Side chains of a minibinder against a plant bHLH ACT-like domain

The binder covered a face of β-strands, rich in hydrophobic side chains, on the ACT-like domain-containing protein of a plant bHLH transcription factor from the NPAAA clade. It was an 83-residue helical minibinder that met this surface with its first and third helices.

Target sequence: MDDTTILDKAKDYVENLQERVKELEQESGSNINMCNNKRTQNVNSNEYSCGTDDNLPVVQAKVLQREVLVIIYCEKQNGVILKILTHLENLHLSVVNSSVLQFGKSNLNITIVAQMGDGYKITVDELVKTLRLVISTQ

Starting binder: SSEIEREIDEIIRRFFRVTESVVETGDLEEAERELESILSQIGRLLSSLRKAGLEDSSPYSILEYLYQSISNFLSFVREARNN

The predicted pose of the binder on its target:
């Protein structure tokens, strides 16, 4: 595959991504920060998901040192990122890093690292259960 | 779909698998190695796009975002390994 063919494919990819970003910005309707880079980007990937809709949301968490790693795979829905972040703040978890990546047309991969604050009192199992409820309530 | 689009999709999948593995097994050495491999892959893609004059393109911006996000996670993994 030569350089000319690669360039043509890159141009097509760029055009498709621009359309997808516009769709996501319209759907979100908000300027939720996705990372410290200050770019609102969603990467279009394959349309298949890692699991069926009956398996969503997937919520997992682990405590490492004084931080909590939270991973979420869920259907895209209006305000879900804000719900997750608000829930974590209410539990006294201060988000240090987050990434929100679109996977397929309808799913999000969310990774959050949060610092435990003095008021954080629940177990990882309780955190996971309450996050599932927050995401599923709509 | 384009070749760069497929590479980006694979990077996202690899990254999420690493995060799942950290939660499931706690194997931070394996996670660090895989994250370093993913960052090397992104670096090569960024270099290729620079040589093609596509630094202002959306794939380039997406790869920069991924590089930063995965680097932040690698720092978290390294800190957790060192206690």
């Amino acid at each position: 595959m030569d350089d000319t063919t690669i360039l043509d494919k890159a141009k097509d990819y760029v055009e498709n991504l621009q359309e997808r970003v516009k769709e996501l910005e319209q759907e979100s309707g908000s300027n939720i920060n996705m990372c410290n880079n200050k770019r609102t980007q969603n990467v279009n990937s394959n349309e298949y998901s890692c699991g069926t809709d009956d398996n969503l949301p997937v919520v997992q968490a682990k405590v490492l040192q004084r931080e909590v790693l939270v991973i979420i795979y869920c259907e895209k829905q209006n305000g879900v990122i804000l719900k997750i972040l608000t829930h974590l703040e209410n539990l006294h978890l201060s988000v240090v890093n987050s990434s929100v990546l679109q996977f397929g047309k309808s799913n999000l991969n969310i990774t959050i690292v949060a610092q435990m604050g003095d008021g954080y009192k629940i177990t990882v199992d309780e955190l996971v259960k309450t996050l599932r409820l927050v995401i599923s309530t709509q | 779909s384009s070749e760069i689009e497929r590479e980006i999709d694979e990077i996202i999948r690899r990254f999420f698998r690493v995060t799942e593995s950290v939660v499931e097994t706690g194997d931070l050495e394996e996670a660090e190695r895989e994250l370093e491999s993913i960052l090397s892959q992104i670096g090569r893609l960024l270099s290729s796009l620079r040589k093609a004059g596509l630094e202002d393109s959306s794939p380039y911006s997406i790869l920069e975002y991924l590089y930063q996000s995965i680097s932040n996670f690698l720092s978290f993994v390294r800190e957790a390994r060192n206690n």

Nothing here was measured: the structures were predicted, and each effect came from comparing modelled interfaces. Every variant carried one binder mutation and was judged against the incumbent, the best design up to that point.

1. Glu5→Tyr placed an aromatic ring in helix 1, where the glutamate had no steady target contact. The mutation was expected to hurt greatly and was dropped. The variant could not be placed on the target with confidence, so no contacts explained the loss.

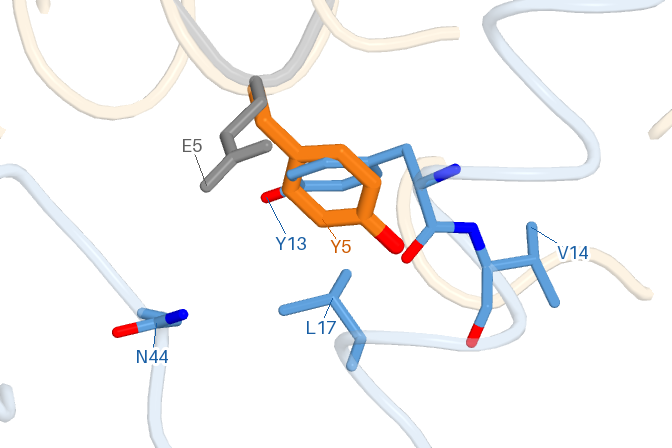
Glu5→Tyr on the earlier pose near target Tyr13, Val14, Leu17 and Asn44, with the old side chain gray, the new one orange and target residues blue. In every panel, a dashed line is a polar contact in that particular model; the text follows the consensus of the predictions, so the two can differ.

2. Glu79→Asp shortened a helix 3 acid that lay near the like-charged target Glu67. Little change was expected, and the starting design stayed. In a shifted pose, the aspartate had no steady partner. Merely withdrawing the negative charge from Glu67 apparently offered little.

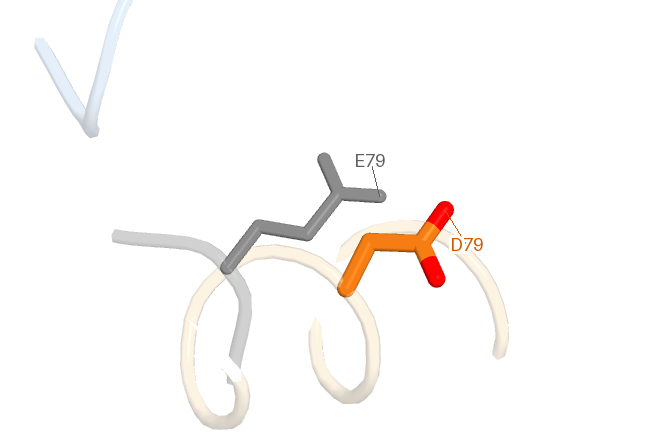
Glu79→Asp, with no target residue close enough to be drawn.

3. Ser2→Phe enlarged a residue in the N-terminal loop that had no lasting contact with the target. It was expected neither to help nor to hurt, and was left out. The pose moved, but the ring also found no partner, probably because it lay outside the interface.

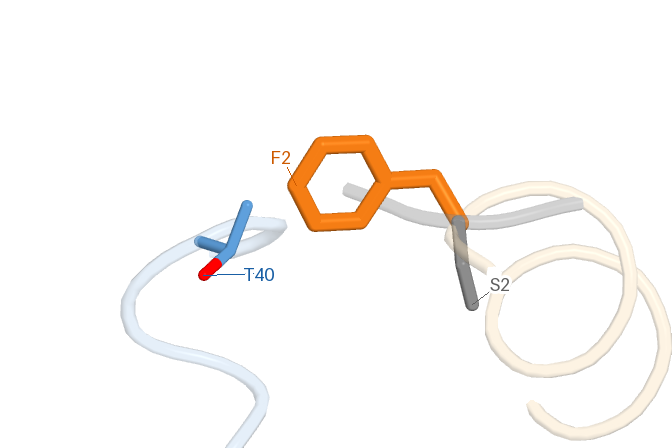
Ser2→Phe near target Thr40.

4. Asn72→Tyr changed a helix 3 residue that rested against target Asn97. This was expected to help, and the variant became the incumbent. The tyrosine kept that contact and reached target Val96 and Val113. Covering these nonpolar side chains may have contributed at this stage, though an accompanying shift in pose left the cause uncertain.

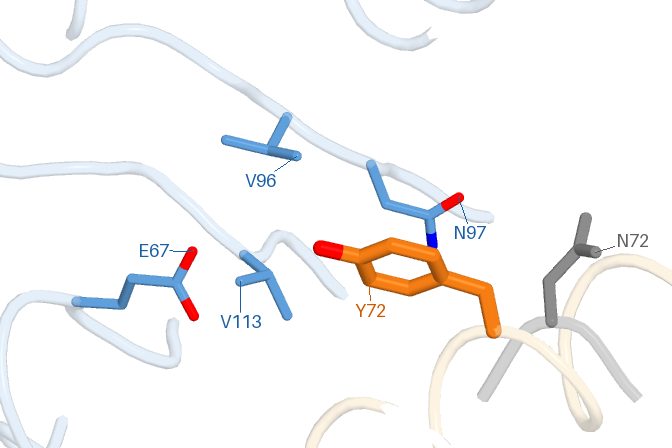
Asn72→Tyr with target Glu67, Val96, Asn97 and Val113.

5. Glu79→Arg reversed the charge of a residue that, in the new incumbent, had no steady contact. The mutation was expected to help greatly and was kept. Arginine formed a salt bridge with target Glu67. As the pose adjusted, binder Phe16 gained target Leu101 and binder Phe73 gained target Val113, while binder Tyr72 lost both valines. Since aspartate had made little difference, supplying an opposite charge was the likely advantage.

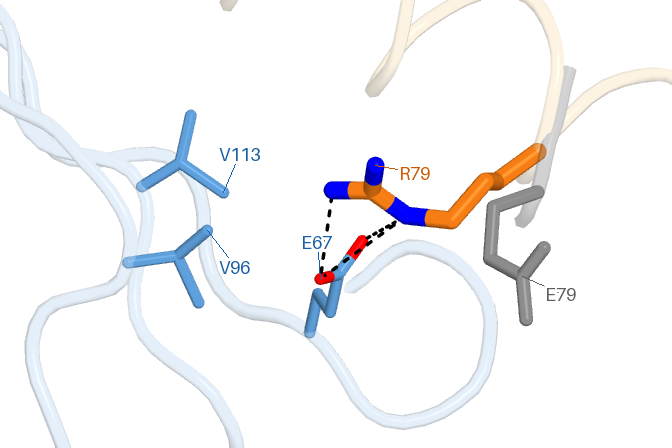
Glu79→Arg with target Glu67, Val96 and Val113.

6. Phe73→Val shrank a helix 3 side chain that sat against target Leu69, Thr111 and Val113. The change was expected to hurt, so phenylalanine stayed. Valine only grazed those three residues, and contacts gained elsewhere in the shifted pose did not compensate. It was probably too short to fill this largely nonpolar patch.

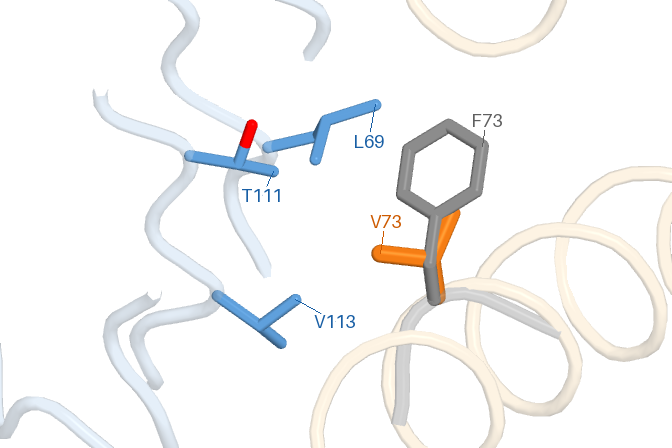
Phe73→Val with target Leu69, Thr111 and Val113.

7. Phe73→Trp put a larger ring system over the same three target residues. It was expected to hurt severely and was discarded. No reliable pose emerged. Taken with the valine result, this suggested a site that suited phenylalanine's size and shape, where tryptophan may not have fitted.

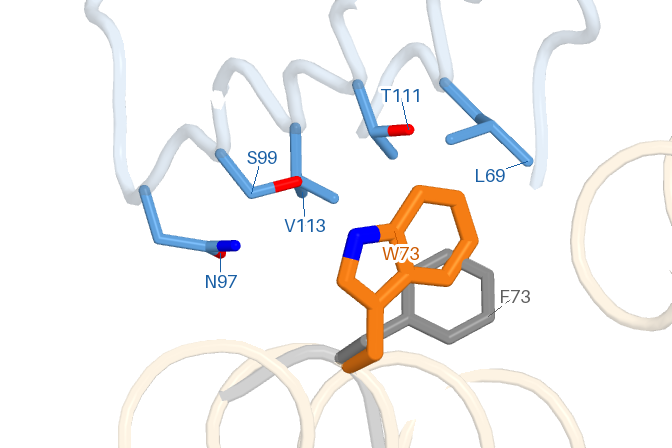
Phe73→Trp on the earlier pose, with target Leu69, Asn97, Thr111 and Val113.

8. Tyr65→Met replaced a helix 3 residue that leaned on target Arg20 and hydrogen-bonded to the backbone of target Val100. The swap was expected to hurt badly, and tyrosine was retained. The variant had no trustworthy placement. Methionine lacks both the ring and the hydroxyl, and either loss could have been responsible.

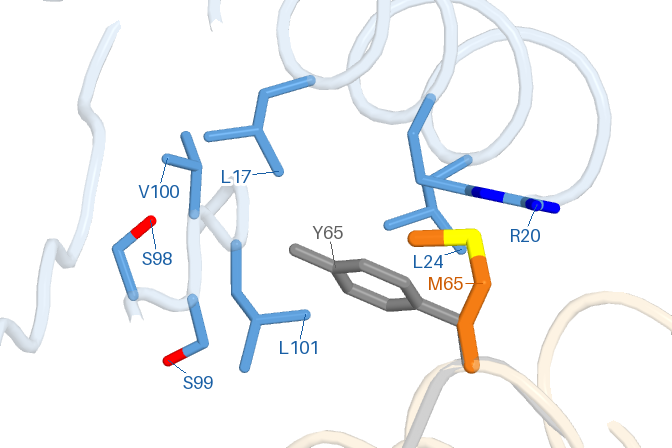
Tyr65→Met on the earlier pose, with target Arg20, Leu24, Val100 and Leu101.

9. Val22→Ile added one carbon to a helix 1 residue touching target Leu69. No appreciable effect was expected, and the incumbent stood. Isoleucine still touched Leu69, but the pose shifted and binder Val23 lost that same partner, so the extra bulk seemed to bring no net gain.

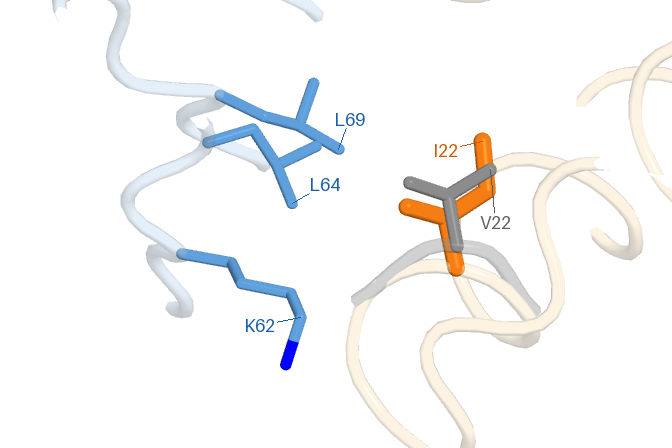
Val22→Ile with target Lys62, Leu64 and Leu69.

10. Phe16→Met exchanged a helix 1 ring, which lay against target Leu101, Phe103 and Asn109, for a flexible chain. The mutation was expected to help and was carried forward. In the adjusted pose, methionine held Phe103 and Asn109 and traded Leu101 for target Tyr73. Its flexibility may have let it settle more easily against the two aromatic rings.

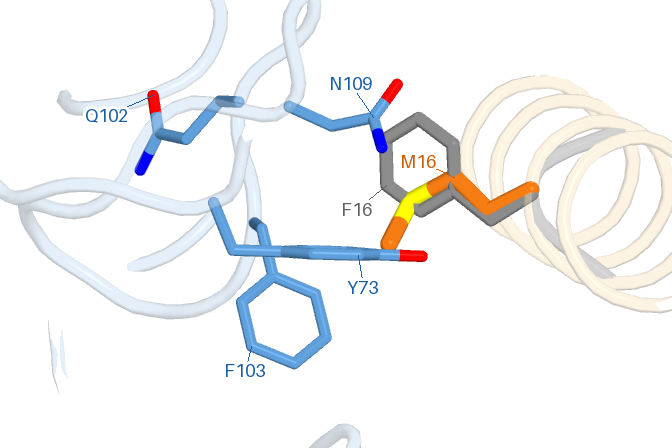
Phe16→Met with target Tyr73, Gln102, Phe103 and Asn109.

11. Thr19→Leu made a helix 1 residue that touched target Ile71 larger and more hydrophobic. This was expected to hurt and was not adopted. Leucine reached target Thr111 as well as Ile71, but the binder moved: its Phe73 lost target Thr111 and Val113, and its Val23 lost target Leu69. The added bulk probably displaced more useful packing.

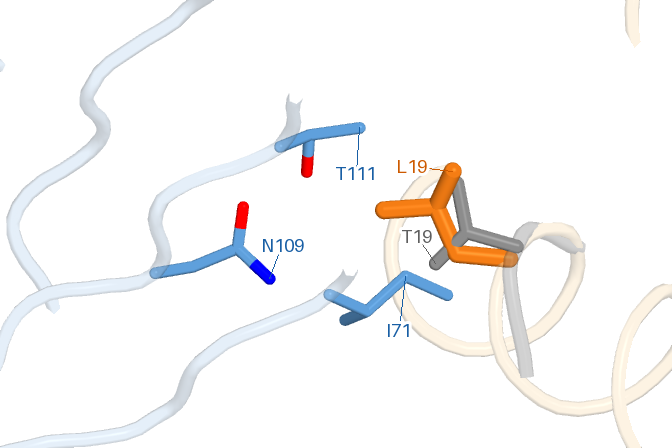
Thr19→Leu with target Ile71, Asn109 and Thr111.

12. Thr19→Ile kept threonine's β-branched shape at the same Ile71 contact, with an ethyl group replacing the hydroxyl. It was expected to hurt considerably more, so threonine remained. Isoleucine also touched target Ile71 and Thr111, while binder Phe73 again lost Thr111 and binder Met16 lost target Phe103. Crowding fitted both results, though the contacts did not explain why this one was worse.

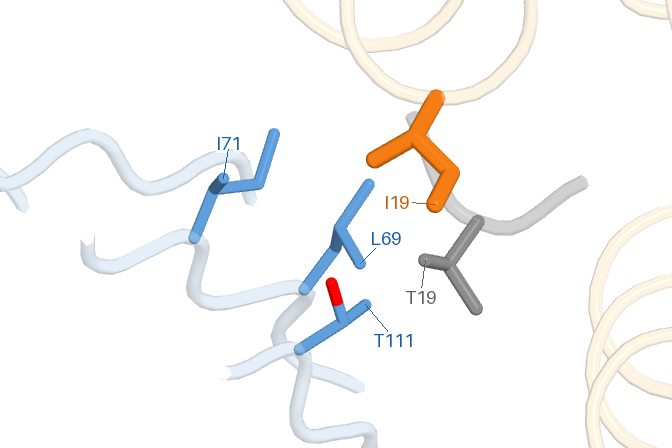
Thr19→Ile with target Leu69, Ile71 and Thr111.

13. Tyr72→Asp substituted a short acid for a ring that by now touched only target Asn97. The effect was expected to be negligible, and tyrosine stayed. Aspartate maintained the Asn97 contact in a shifted pose. Whatever the ring had contributed earlier, it appeared dispensable in this background.

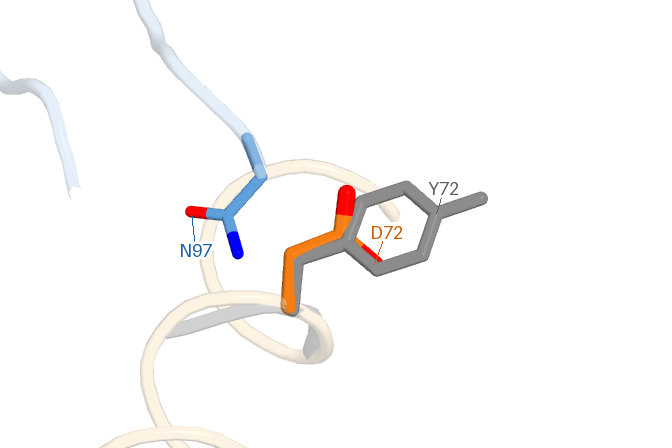
Tyr72→Asp with target Asn97.

14. Ile12→Lys introduced a long, charged side chain in helix 1, where isoleucine only brushed target Leu101 and Gln102. It was expected to help, and this variant took over as incumbent. Lysine lay against target Leu101 and Phe103 and hydrogen-bonded to the Gln102 backbone. The pose also moved, with binder Glu20 replacing binder Thr19 against target Ile71. Lysine probably suited the site because its hydrocarbon stem could cover nonpolar residues while its tip reached a carbonyl.

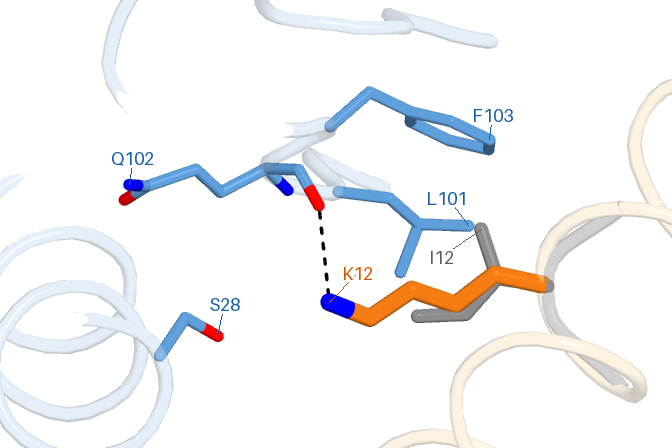
Ile12→Lys with target Ser28, Leu101, Gln102 and Phe103.

15. Glu5→Ile made hydrophobic a residue that now skimmed target Ser30. The prediction was essentially unchanged, and glutamate was kept. Isoleucine made fuller contact with Ser30, but a small polar loop residue presumably offered it little. The contacts did not reveal why tyrosine here had fared so much worse in the starting design.

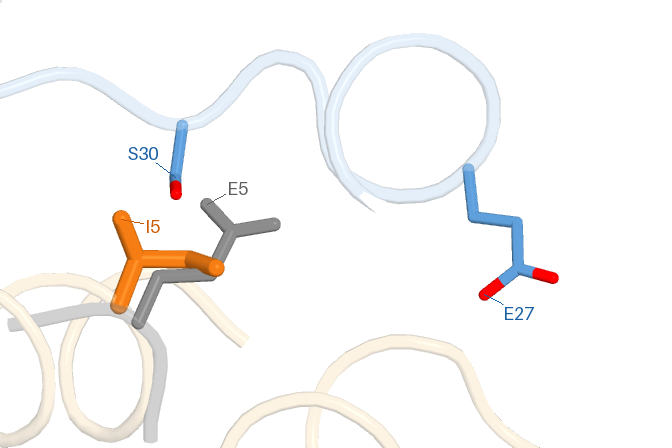
Glu5→Ile with target Glu27 and Ser30.

16. Ala80→His enlarged a residue near the end of helix 3 that rested on target Leu64. No real difference was expected, and the incumbent held. Histidine kept Leu64, added target Gln65 and Glu67, and hydrogen-bonded to the latter. Binder Asn83, however, lost its backbone hydrogen bond to Gln65, so gain and loss may have cancelled.

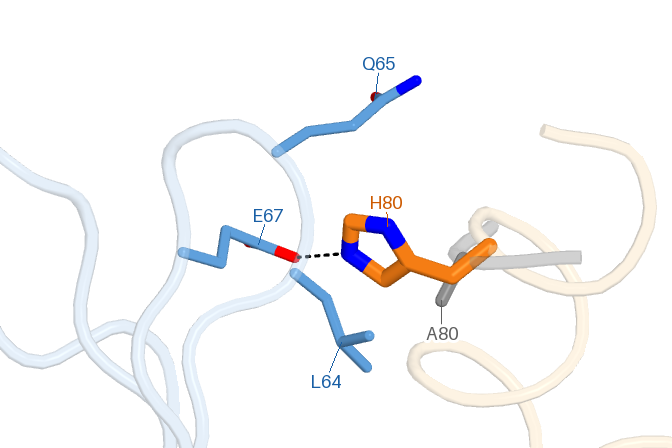
Ala80→His with target Leu64, Gln65 and Glu67.

17. Glu20→Tyr put a ring in helix 1 where glutamate touched target Ile71. It was expected to leave binding much as it was, and was not taken up. Tyrosine spread across target Val58, Gln60 and Ile71, while binder Lys12 lost target Leu101. Once more, wider contact at one position was perhaps offset at another.

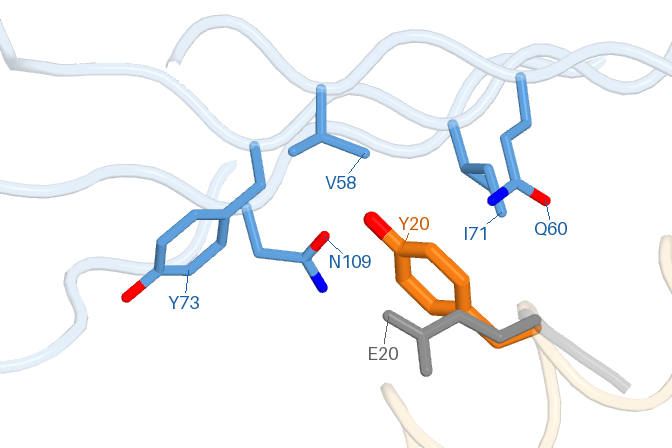
Glu20→Tyr with target Val58, Gln60, Ile71 and Tyr73.

The best design was variant 14, which combined Ile12→Lys, Phe16→Met, Asn72→Tyr and Glu79→Arg. Its interface was predicted with confidence, and it was expected to bind far better than the starting design.

Final binder: SSEIEREIDEIKRRFMRVTESVVETGDLEEAERELESILSQIGRLLSSLRKAGLEDSSPYSILEYLYQSISYFLSFVRRARNN

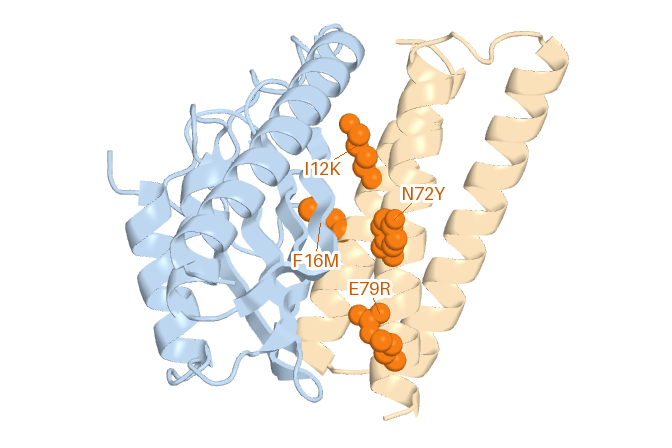
The whole final complex, with the target pale blue, the binder pale orange and side chains that differ from the start as orange spheres.

On helix 3, the predictions favored phenylalanine at binder position 73 over target Leu69, Thr111 and Val113, tyrosine at 65 to reach the target Val100 backbone, and positively charged arginine at 79 facing target Glu67. On helix 1, they favored flexible methionine at 16 against target Tyr73 and Phe103, lysine at 12 to combine packing with a backbone hydrogen bond, and small threonine at 19. Binder Val23 and Phe76 also covered the hydrophobic strands around target Leu69, although neither was varied. Position 72 eventually accepted either a ring or an acid.

The predictions argued against shrinking or enlarging binder Phe73, giving up Tyr65, adding hydrophobic bulk at 19, or placing tyrosine at 5. Larger side chains at 2, 20, 22 and 80 brought no expected benefit. Overall, they favored side chains that matched the target's local shape and charge while leaving neighboring contacts room to form.